The target was a DUF493 domain-containing protein from Flavobacteriales.

Target sequence: MLTFLKIYMDMIYICTKVMSLMNSKENPKKFYERFRGQLQTSQEWPGLYMFKFIVKSKSDQVEKLKKLFDKSQKEVSLVNSSKNTFQSLTIKIQMASPDEVIDIYKKVAKIHDVIIL

Starting binder, a nanobody (VHH) numbered sequentially along its chain: EVQLVESGGGLVQPGGSLTLSCAASGSIDNFNVAAWYRQAPGKKRELVAGINVFFNTHYMDSVKGRFTISRDNAKNSVYLQMNSLRAEDTAVYYCAAAFITIEYFGPYWGQGTLVTVSS

Modelled complex:
Amino acid sequence: MLTFLKIYMDMIYICTKVMSLMNSKENPKKFYERFRGQLQTSQEWPGLYMFKFIVKSKSDQVEKLKKLFDKSQKEVSLVNSSKNTFQSLTIKIQMASPDEVIDIYKKVAKIHDVIIL
Amino acid sequence: EVQLVESGGGLVQPGGSLTLSCAASGSIDNFNVAAWYRQAPGKKRELVAGINVFFNTHYMDSVKGRFTISRDNAKNSVYLQMNSLRAEDTAVYYCAAAFITIEYFGPYWGQGTLVTVSS
């Protein structure tokens, strides 16, 4: 049990480590330039990309986020946390290029109280 | 149905290099976090390095500058490049990956690959 909690906390830390950099004005150009290059080599384009967001339950952030993905060929999944305090929004969608992915992330960064995974 | 398979372990002299690989298969398309752990005889399993979906990394202090974690999403694989190996790096290395949303899926573990650093 304690070993599982330690590993759980490690994984969460790693998963969200850079979230402050994405939501920070400090060095956003350098982050996006690096990210674009890594996206380009990590998969083929056009290709499916999976966005994941965590938002507070019963907030309007889910609808704000969904409107950013106004394409007919998307798969949307919404899962409540075990305490129903938060929701996980997953959007799988065909993206033409790394730049299109980055443009979405830039728009999401302007929405308050959204955790990007 | 999710499987992680490590490879690349072996015997190497101090100062040498090894590349560990971890290939993922199964129903999960992308892990949003992956990590390498190691366990030496008589010691606790410890986090060595981790990487997230934005390619940001974390390293334990003793391996910084010597080890590099990377990922290849097209091959659904995670790597650990280990340089300047020392005797204290001797351990079984485990790949771990998780799909973290509000609900935590994983960690999923590989079988482990032995790295021995000895003269």
């Amino acid at each position: 049990m304690l070993t599982f909690l330690k590993i759980y906390m490690d994984m969460i830390y790693i998963c969200t480590k850079v979230m402050s950099l994405m939501n920070s004005k400090e060095n956003p150009k350098k982050f996006y330039e690096r990210f674009r290059g890594q996206l380009q080599t990590s998969q083929e384009w056009p290709g499916l990309y999976m966005f994941k967001f965590i938002v507070k339950s019963k907030s309007d952030q889910v609808e704000k986020l969904k409107k950013l993905f106004d394409k007919s060929q998307k798969e949307v999944s919404l899962v409540n946390s075990s305490k129903n305090t938060f929701q996980s929004l997953t959007i799988k969608i065909q993206m033409a290029s790394p730049d299109e992915v980055i443009d979405i992330y830039k728009k999401v960064a302007k929405i308050h109280d959204v955790i990007i995974l | 149905e999710v499987q992680l398979v490590e490879s690349g372990g072996g015997l190497v002299q101090p100062g040498g290099s090894l590349t560990l690989s971890c290939a993922a298969s199964g129903s999960i398309d992308n892990f949003n976090v992956a990590a390498w752990y190691r366990q030496a005889p008589g010691k606790k399993r410890e986090l060595v390095a981790g990487i997230n979906v934005f390619f940001n990394t974390h390293y334990m202090d003793s391996v910084k500058g010597r080890f590099t974690i990377s990922r290849d999403n097209a091959k659904n694989s995670v790597y650990l490049q280990m340089n300047s190996l020392r005797a204290e790096d001797t351990a079984v290395y485990y790949c771990a990956a998780a799909f973290i949303t509000i609900e935590y899926f994983g960690p999923y573990w590989g079988q482990g690959t032995l790295v021995t650093v000895s003269s």

All structures and binding outcomes described here were computed, and none was measured in an assay.

The first variant carried Asn52Leu/Asn56Leu/His58Tyr in CDR2. In the starting design, which served as the initial reference, binder Asn52 lay against target Ile14 and hydrogen-bonded to its backbone, Asn56 touched target Val18 and hydrogen-bonded to Arg34, and His58 rested on target Tyr13. Should the binder carry these mutations, the prediction ran, its affinity would fall sharply. No reliable pose emerged. Leucine cannot reproduce the side-chain hydrogen bonds of asparagine, a possible cause, but the mutations could not be judged separately.

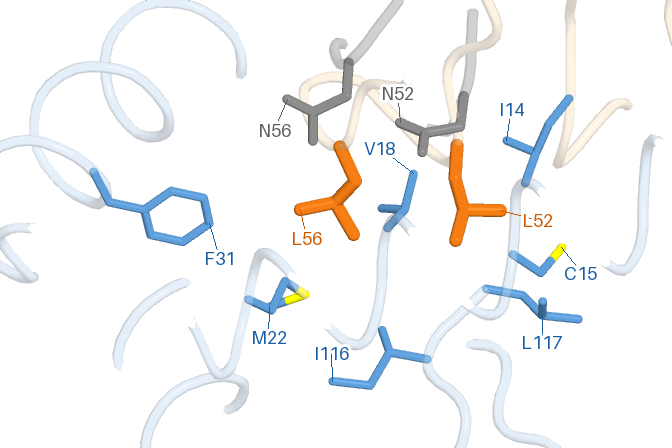
Asn52Leu/Asn56Leu near target Ile14, Val18 and Phe31, with old side chains in gray, new ones in orange and target residues in blue. Dashes in these pictures mark polar contacts in a single prediction; the text counts only contacts that most of the models share.

Phe54Ala/Phe55Gly/Tyr104Gly replaced three aromatic binder residues. In CDR2, Phe54 had sat among target Val18, Met22, Phe31, Phe35, Tyr105 and Ile116, and Phe55 against target Phe35, Gln38 and Ser42, while Tyr104 in CDR3 had touched target Tyr8. The substitutions greatly reduced predicted affinity. The binder could not be placed with confidence, plausibly because alanine and glycine bury far less surface than aromatic rings.

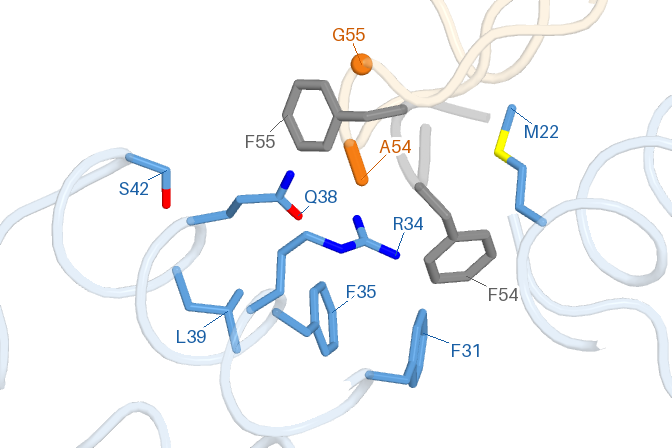
Phe54Ala/Phe55Gly with target Phe31, Phe35, Gln38 and Ser42.

Glu103Arg reversed the charge of a CDR3 residue that had hydrogen-bonded to the backbone of target Ser82. With it introduced, computed affinity held steady, and the reference was retained. The arginine found no lasting partner, which suggested that the original bond contributed little.

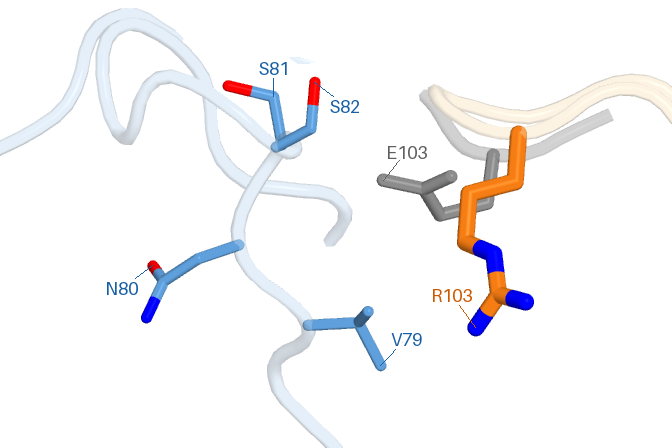
Glu103Arg beside target Val79, Asn80, Ser81 and Ser82.

Asn32Ser/Ala35Gly/Phe55Leu altered CDR1 and CDR2. Binder Asn32 had only grazed target Cys15, Lys52 and Leu117, Ala35 had contacted target Met11, and Phe55 had lain along the target helix bearing Phe35. A binder carrying these mutations was expected to lose affinity. Its pose was uncertain, and although smaller side chains may have loosened the packing, no single mutation could be held responsible.

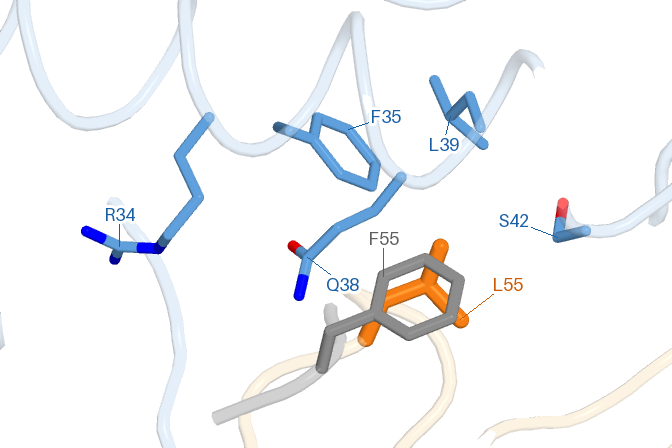
Phe55Leu with target Phe35, Gln38 and Ser42.

Phe55Gly alone removed the binder ring that had covered target Phe35, Gln38 and Ser42. The substitution reduced predicted affinity and left no dependable pose. Lost packing on the helix, perhaps with added loop flexibility, was the likely reason. The decline was smaller than for Phe54Ala/Phe55Gly/Tyr104Gly, implying a further cost from one or both of the other mutations there.

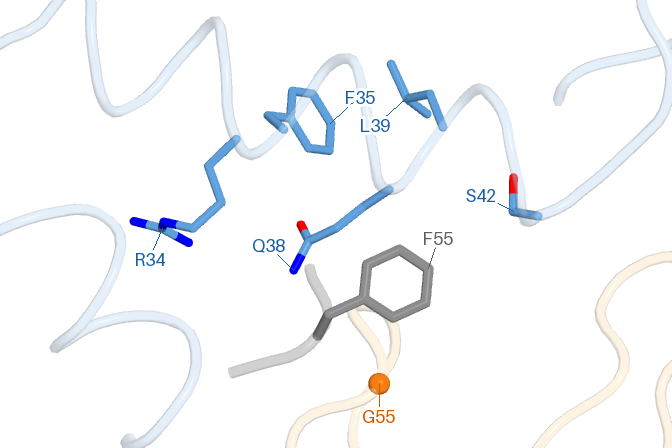
Phe55Gly with target Arg34, Phe35, Gln38, Leu39 and Ser42.

Asn56Leu/Ala98Leu/Ile100Glu spanned CDR2 and CDR3. Binder Asn56 had engaged target Val18 and Arg34, Ala98 had made no consistent contact, and Ile100 had leaned on target Met11, Ile12 and Cys15. With these mutations introduced, modelled affinity rose greatly, and the variant became the reference.

In a shifted pose, binder Leu56 met target Val18 and Phe31, and Leu98 reached target Tyr8, Met11 and Leu117. Binder Glu100 faced the target's strands, forming a salt bridge with Lys52, hydrogen-bonding to Ser77 and Thr90, and resting on Val79. Binder Asp29 also gained a salt bridge to target Lys52, although some contacts disappeared, including that of binder Phe99 with the same lysine. The leucines probably filled hydrophobic space while the carboxylate complemented a patch of amine and hydroxyl groups, but the gain could be credited only to the set.

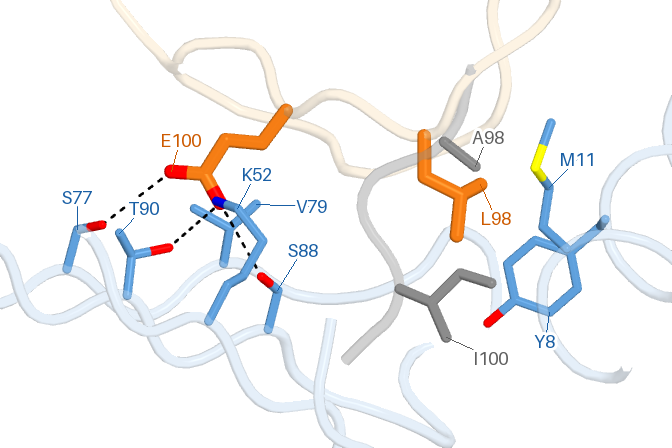
Ala98Leu/Ile100Glu with target Tyr8, Met11, Lys52, Ser77 and Thr90, the old binder laid onto the new pose.

Asp29Leu/Phe54Ala/Tyr104Gly was made from this reference. Binder Asp29 in CDR1 had touched target Met50 and paired with Lys52, and Tyr104 had contacted target Ser82. Binder Phe54 had nestled among target Phe31, Phe35, Tyr105 and Ile116, with a backbone hydrogen bond to Arg34. Were the binder to carry these mutations, its predicted affinity would drop steeply. Leu29 disengaged, Ala54 kept only target Phe35, and Gly104 merely brushed the surface. The loss of both charge pairing and aromatic packing offered a reasonable explanation.

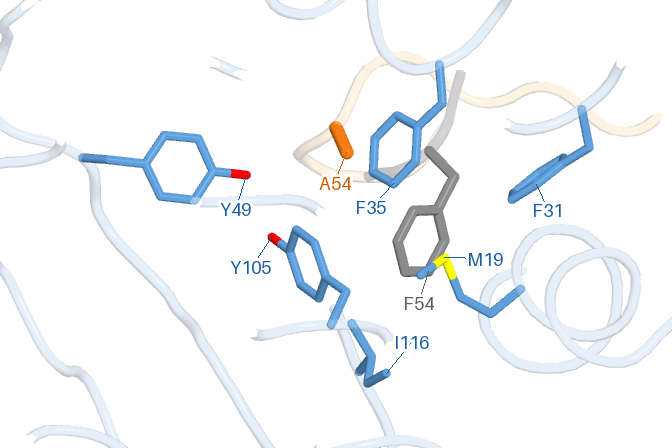
Phe54Ala among target Phe31, Phe35, Tyr105 and Ile116.

Phe54Tyr/Thr57Trp/Glu100Asp changed the binder's ring in that aromatic pocket, a CDR2 threonine with no stable contact, and the glutamate bonded to target Lys52, Ser77 and Thr90. The substitutions greatly reduced computed affinity, and no convincing pose was obtained. A buried hydroxyl, a bulky tryptophan or the shorter reach of aspartate might each have contributed.

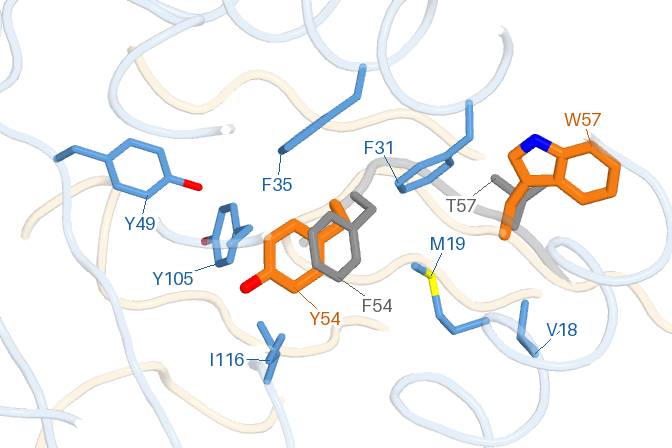
Phe54Tyr/Thr57Trp near target Val18, Phe31, Phe35 and Tyr105, the variant laid onto the earlier design's pose.

His58Tyr replaced a CDR2 histidine that now only skimmed target Tyr13. With it introduced, predicted affinity rose, and the mutation joined Asn56Leu/Ala98Leu/Ile100Glu in a new reference. Binder Tyr58 packed against target Tyr13, although binder Asn32 lost a hydrogen bond to the backbone of target Leu117. The larger ring probably made fuller contact with its aromatic neighbor.

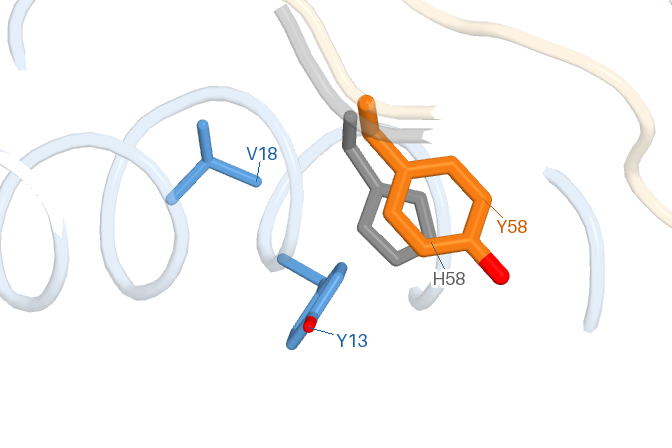
His58Tyr with target Tyr13 and Val18.

Asn32Leu altered the CDR1 residue that still lay against target Leu117. A binder bearing this mutation was predicted to bind far more weakly. Its placement could not be resolved, so contacts gave no explanation, though the polar amide may have supported the loop's shape or suited the target's nearby C terminus.

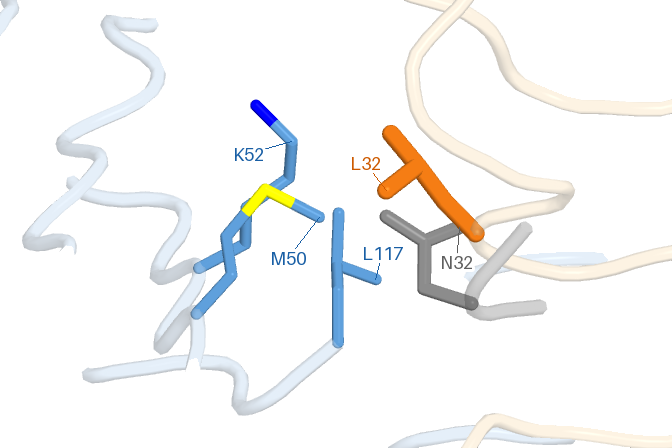
Asn32Leu with target Met50, Lys52 and Leu117.

Phe54Met/Phe55Gly/Thr57Ala lay wholly in CDR2, where Phe54 had occupied the target's aromatic pocket, Phe55 had covered the adjoining helix, and Thr57 had lacked a regular partner. The substitutions sharply reduced modelled affinity. Met54 retained only target Phe35 and Tyr105, Gly55 lost touch, and Ala57 scarcely reached target Val18. Binder Asp29 also lost its salt bridges to target Lys52 and Lys92, suggesting that thinner packing in CDR2 unsettled CDR1 as well.

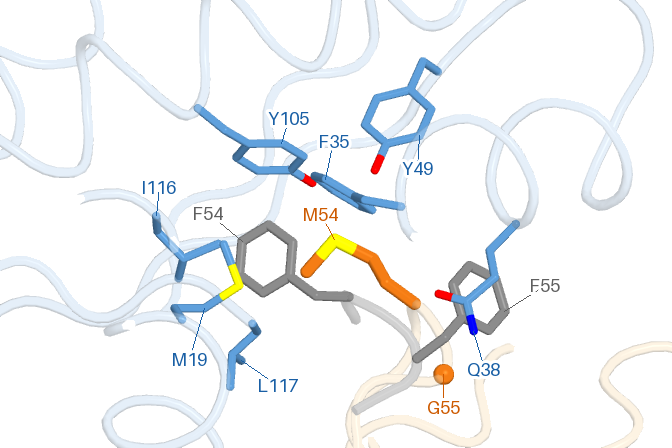
Phe54Met/Phe55Gly with target Phe35, Gln38, Tyr105 and Ile116.

Phe54Met/Phe55Gly/Glu103Arg replaced the same two rings, together with a binder glutamate that had lightly touched target Val79. With these mutations introduced, computed affinity fell steeply. Here Met54 kept the pocket contacts of phenylalanine, but Gly55 only grazed target Gln38 and Arg103 had no firm contact. Binder Asn52 lost its hold on target Ile14, and a new salt bridge between binder Arg45 and target Asp10 apparently did not compensate. Since Glu103Arg had earlier been neutral, the CDR2 mutations were the likelier cause.

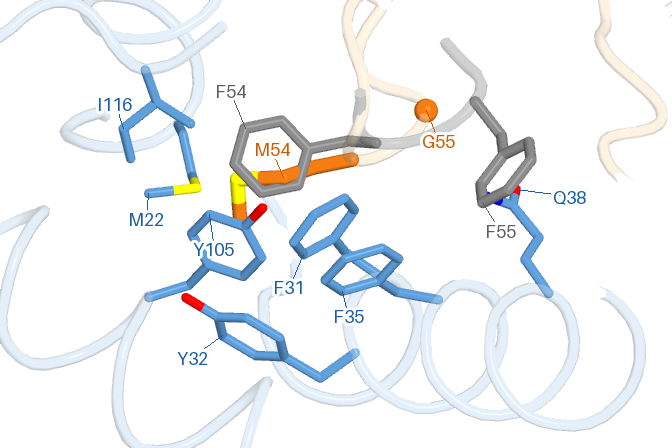
Phe54Met/Phe55Gly with target Met22, Phe31, Phe35 and Gln38.

Phe54Met/Ala96Ser/Phe105Arg combined the pocket mutation with two in CDR3. Binder Ala96 had brushed target Ile7 and Met11, while binder Phe105 had rested on target Ile54, Ser88 and Leu117. Should the binder carry this set, its affinity was expected to fall a long way. Met54 again reached the pocket residues and Ser96 remained marginal, but Arg105 made no sustained contact. A charged side chain probably suited that largely nonpolar patch poorly, although methionine may also have been an imperfect substitute for a ring.

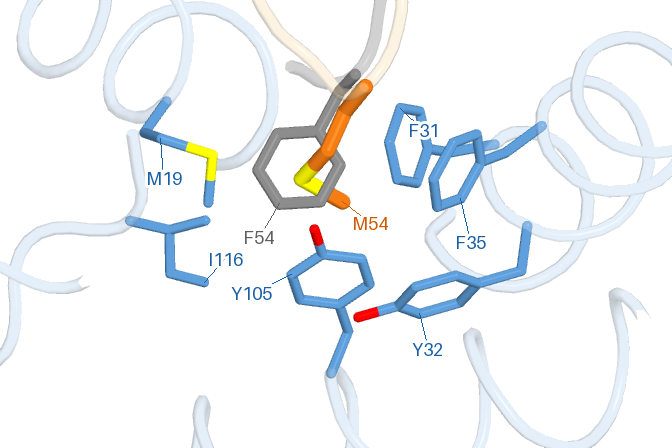
Phe54Met among target Phe31, Phe35, Tyr105 and Ile116.

Asn32Arg/Gly50Lys/Ala97Val enlarged one residue in each CDR. Asn32 had contacted target Leu117, whereas Gly50 and Ala97 had just reached target Ile14 and Met11, respectively. The substitutions greatly reduced predicted affinity. Arg32 hydrogen-bonded to the backbones of target Met50 and Leu117, and Lys50 to that of target Asp10, while Val97 added no contact. However, binder Asp29 lost its salt bridge to target Lys52, and binder Tyr37 its hydrogen bond to target Asp10. The long cationic side chains may have displaced better interactions than they supplied.

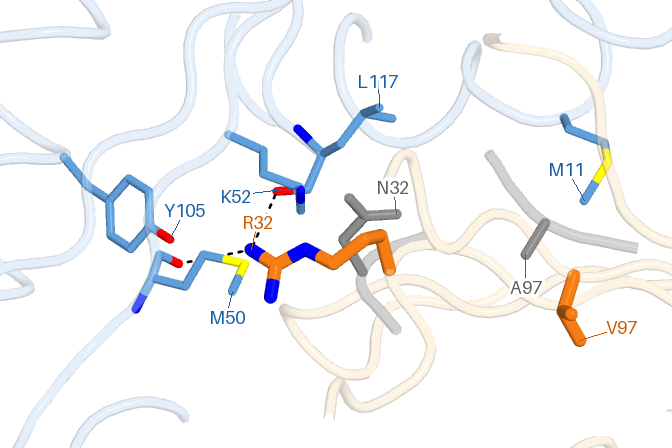
Asn32Arg/Ala97Val with target Met11, Met50, Lys52 and Leu117.

Asn52Leu alone replaced the CDR2 amide that had touched target Ile14 and hydrogen-bonded to its backbone. With it introduced, modelled affinity fell sharply. Leu52 lay against target Ile14, Cys15 and Val18, but the hydrogen bond was gone, as was the salt bridge from binder Asp29 to target Lys92. Broader hydrophobic contact seemingly could not replace a directional bond. This may also have explained the first variant, whose other two mutations had since entered the reference.

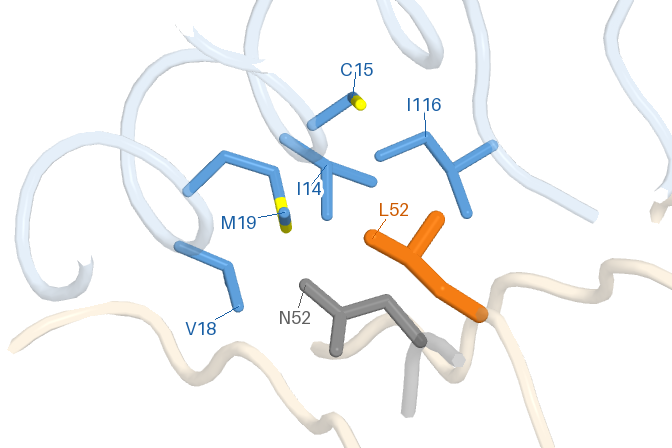
Asn52Leu with target Ile14, Cys15 and Val18.

Ala34Phe/Ile51Leu/Phe105Thr involved all three CDRs. Binder Ala34 had been in marginal contact with target Met11 and Ile14, and Ile51 with target Ile14, while Phe105 had covered target Ile54, Ser88 and Leu117. A binder with these mutations was expected to have far lower affinity. The pose moved, neither Phe34 nor Thr105 engaged the target, and Leu51 stayed peripheral. The missing CDR3 ring was a plausible cause, as was distortion of the nanobody by the bulk at position 34.

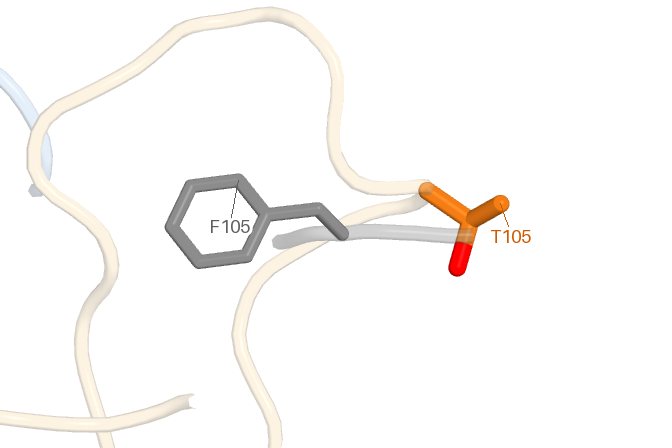
Phe105Thr, with the old binder laid onto the new pose and no target residue close enough to be drawn.

In Asn30Ile/Val53Pro/Pro107Gly, the original CDR1 asparagine had grazed target Met50, the CDR2 valine had touched target Leu117, and the CDR3 proline had sat against target Phe4, Ile7 and Tyr8. The substitutions severely reduced computed affinity, and no trustworthy pose remained. Adding one proline and removing another may have reshaped both loops.

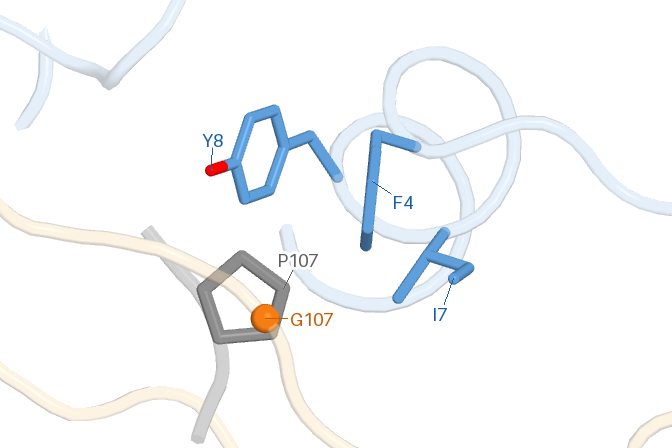
Pro107Gly with target Phe4, Ile7 and Tyr8.

Phe54Trp/Leu98Gln/Tyr104Phe altered the binder's pocket residue and two CDR3 positions. Leu98 had contacted target Tyr8, Met11 and Leu117, and Tyr104 had touched target Phe4 and Ser82. With these mutations introduced, predicted affinity fell greatly. The complex could not be modelled reliably, so crowding by tryptophan, a polar glutamine in a hydrophobic site and loss of the tyrosine hydroxyl all remained possible reasons.

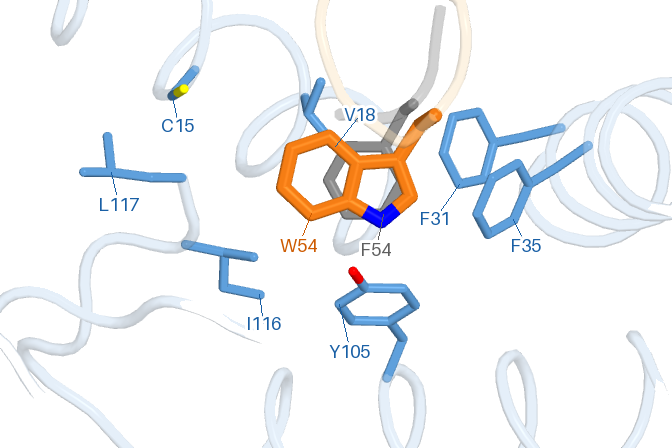
Phe54Trp among target Val18, Phe31, Phe35, Tyr105 and Ile116.

Glu103Arg recurred in the current reference, where the binder's glutamate only brushed target Val79. Were the binder to carry it, computed affinity would stay about the same, and the mutation was not carried forward. Arg103 made only glancing contact with target Val79 and Asn80, consistent with an edge position that tolerated either charge.

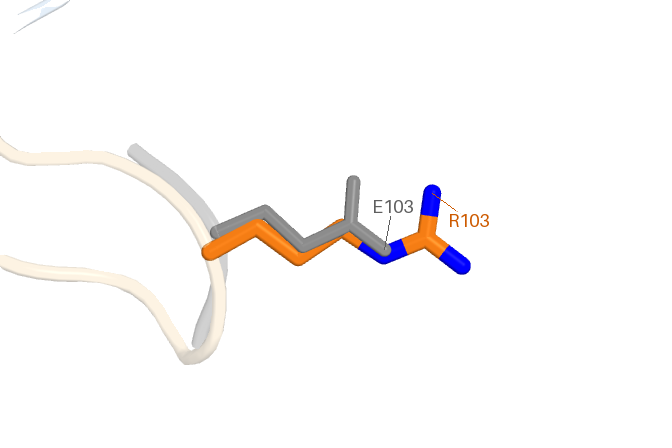
Glu103Arg, with no target residue near enough to be drawn.

The best design overall carried Asn56Leu/His58Tyr/Ala98Leu/Ile100Glu. It was predicted to bind far better than the starting nanobody, although its interface was modelled with only moderate confidence.

Final sequence: EVQLVESGGGLVQPGGSLTLSCAASGSIDNFNVAAWYRQAPGKKRELVAGINVFFLTYYMDSVKGRFTISRDNAKNSVYLQMNSLRAEDTAVYYCAALFETIEYFGPYWGQGTLVTVSS

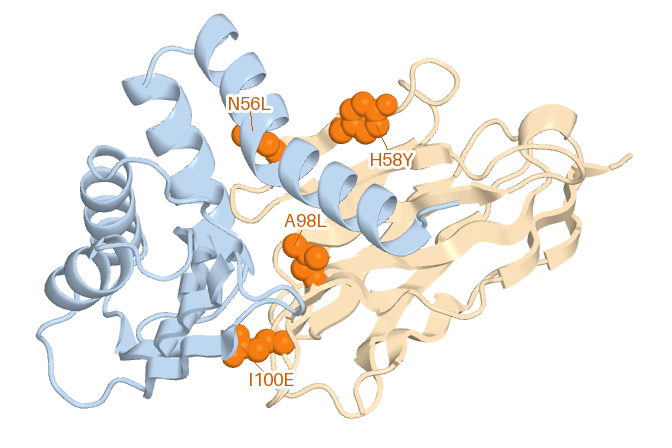
The whole final complex, with the target in pale blue, the binder in pale orange and the side chains that differ from the start as orange spheres.

Taken together, the predictions favored a binder that covered the target's helices with hydrophobic side chains. Binder Phe54 occupied the pocket of target Phe31, Phe35, Tyr105 and Ile116, flanked by binder Phe55 and Leu56, while Tyr58 met target Tyr13. In CDR3, Leu98 and Phe105 converged on target Leu117, and Pro107 joined framework Trp109 against target Phe4 and Ile7. The favored polar residues had specific partners: binder Asn52 bonded to the backbone of target Ile14, and acidic Asp29 and Glu100 faced the strands bearing target Lys52, Lys92, Ser77, Ser88 and Thr90. Single mutations supported asparagine at binder positions 32 and 52, phenylalanine at 55 and tyrosine at 58, whereas Leu56, Leu98 and Glu100 were supported only as a group.

The predictions disfavored leucine at binder positions 32 and 52 and glycine at 55. Every variant that replaced binder Phe54 or Phe105 also fared much worse, though always alongside other mutations, and many of the variants predicted to be weaker lost a salt bridge from Asp29. Position 103 accepted either glutamate or arginine. Overall, the predictions favored adding packing and complementary charge while preserving the binder's aromatic anchors and its hydrogen bond to the backbone of target Ile14.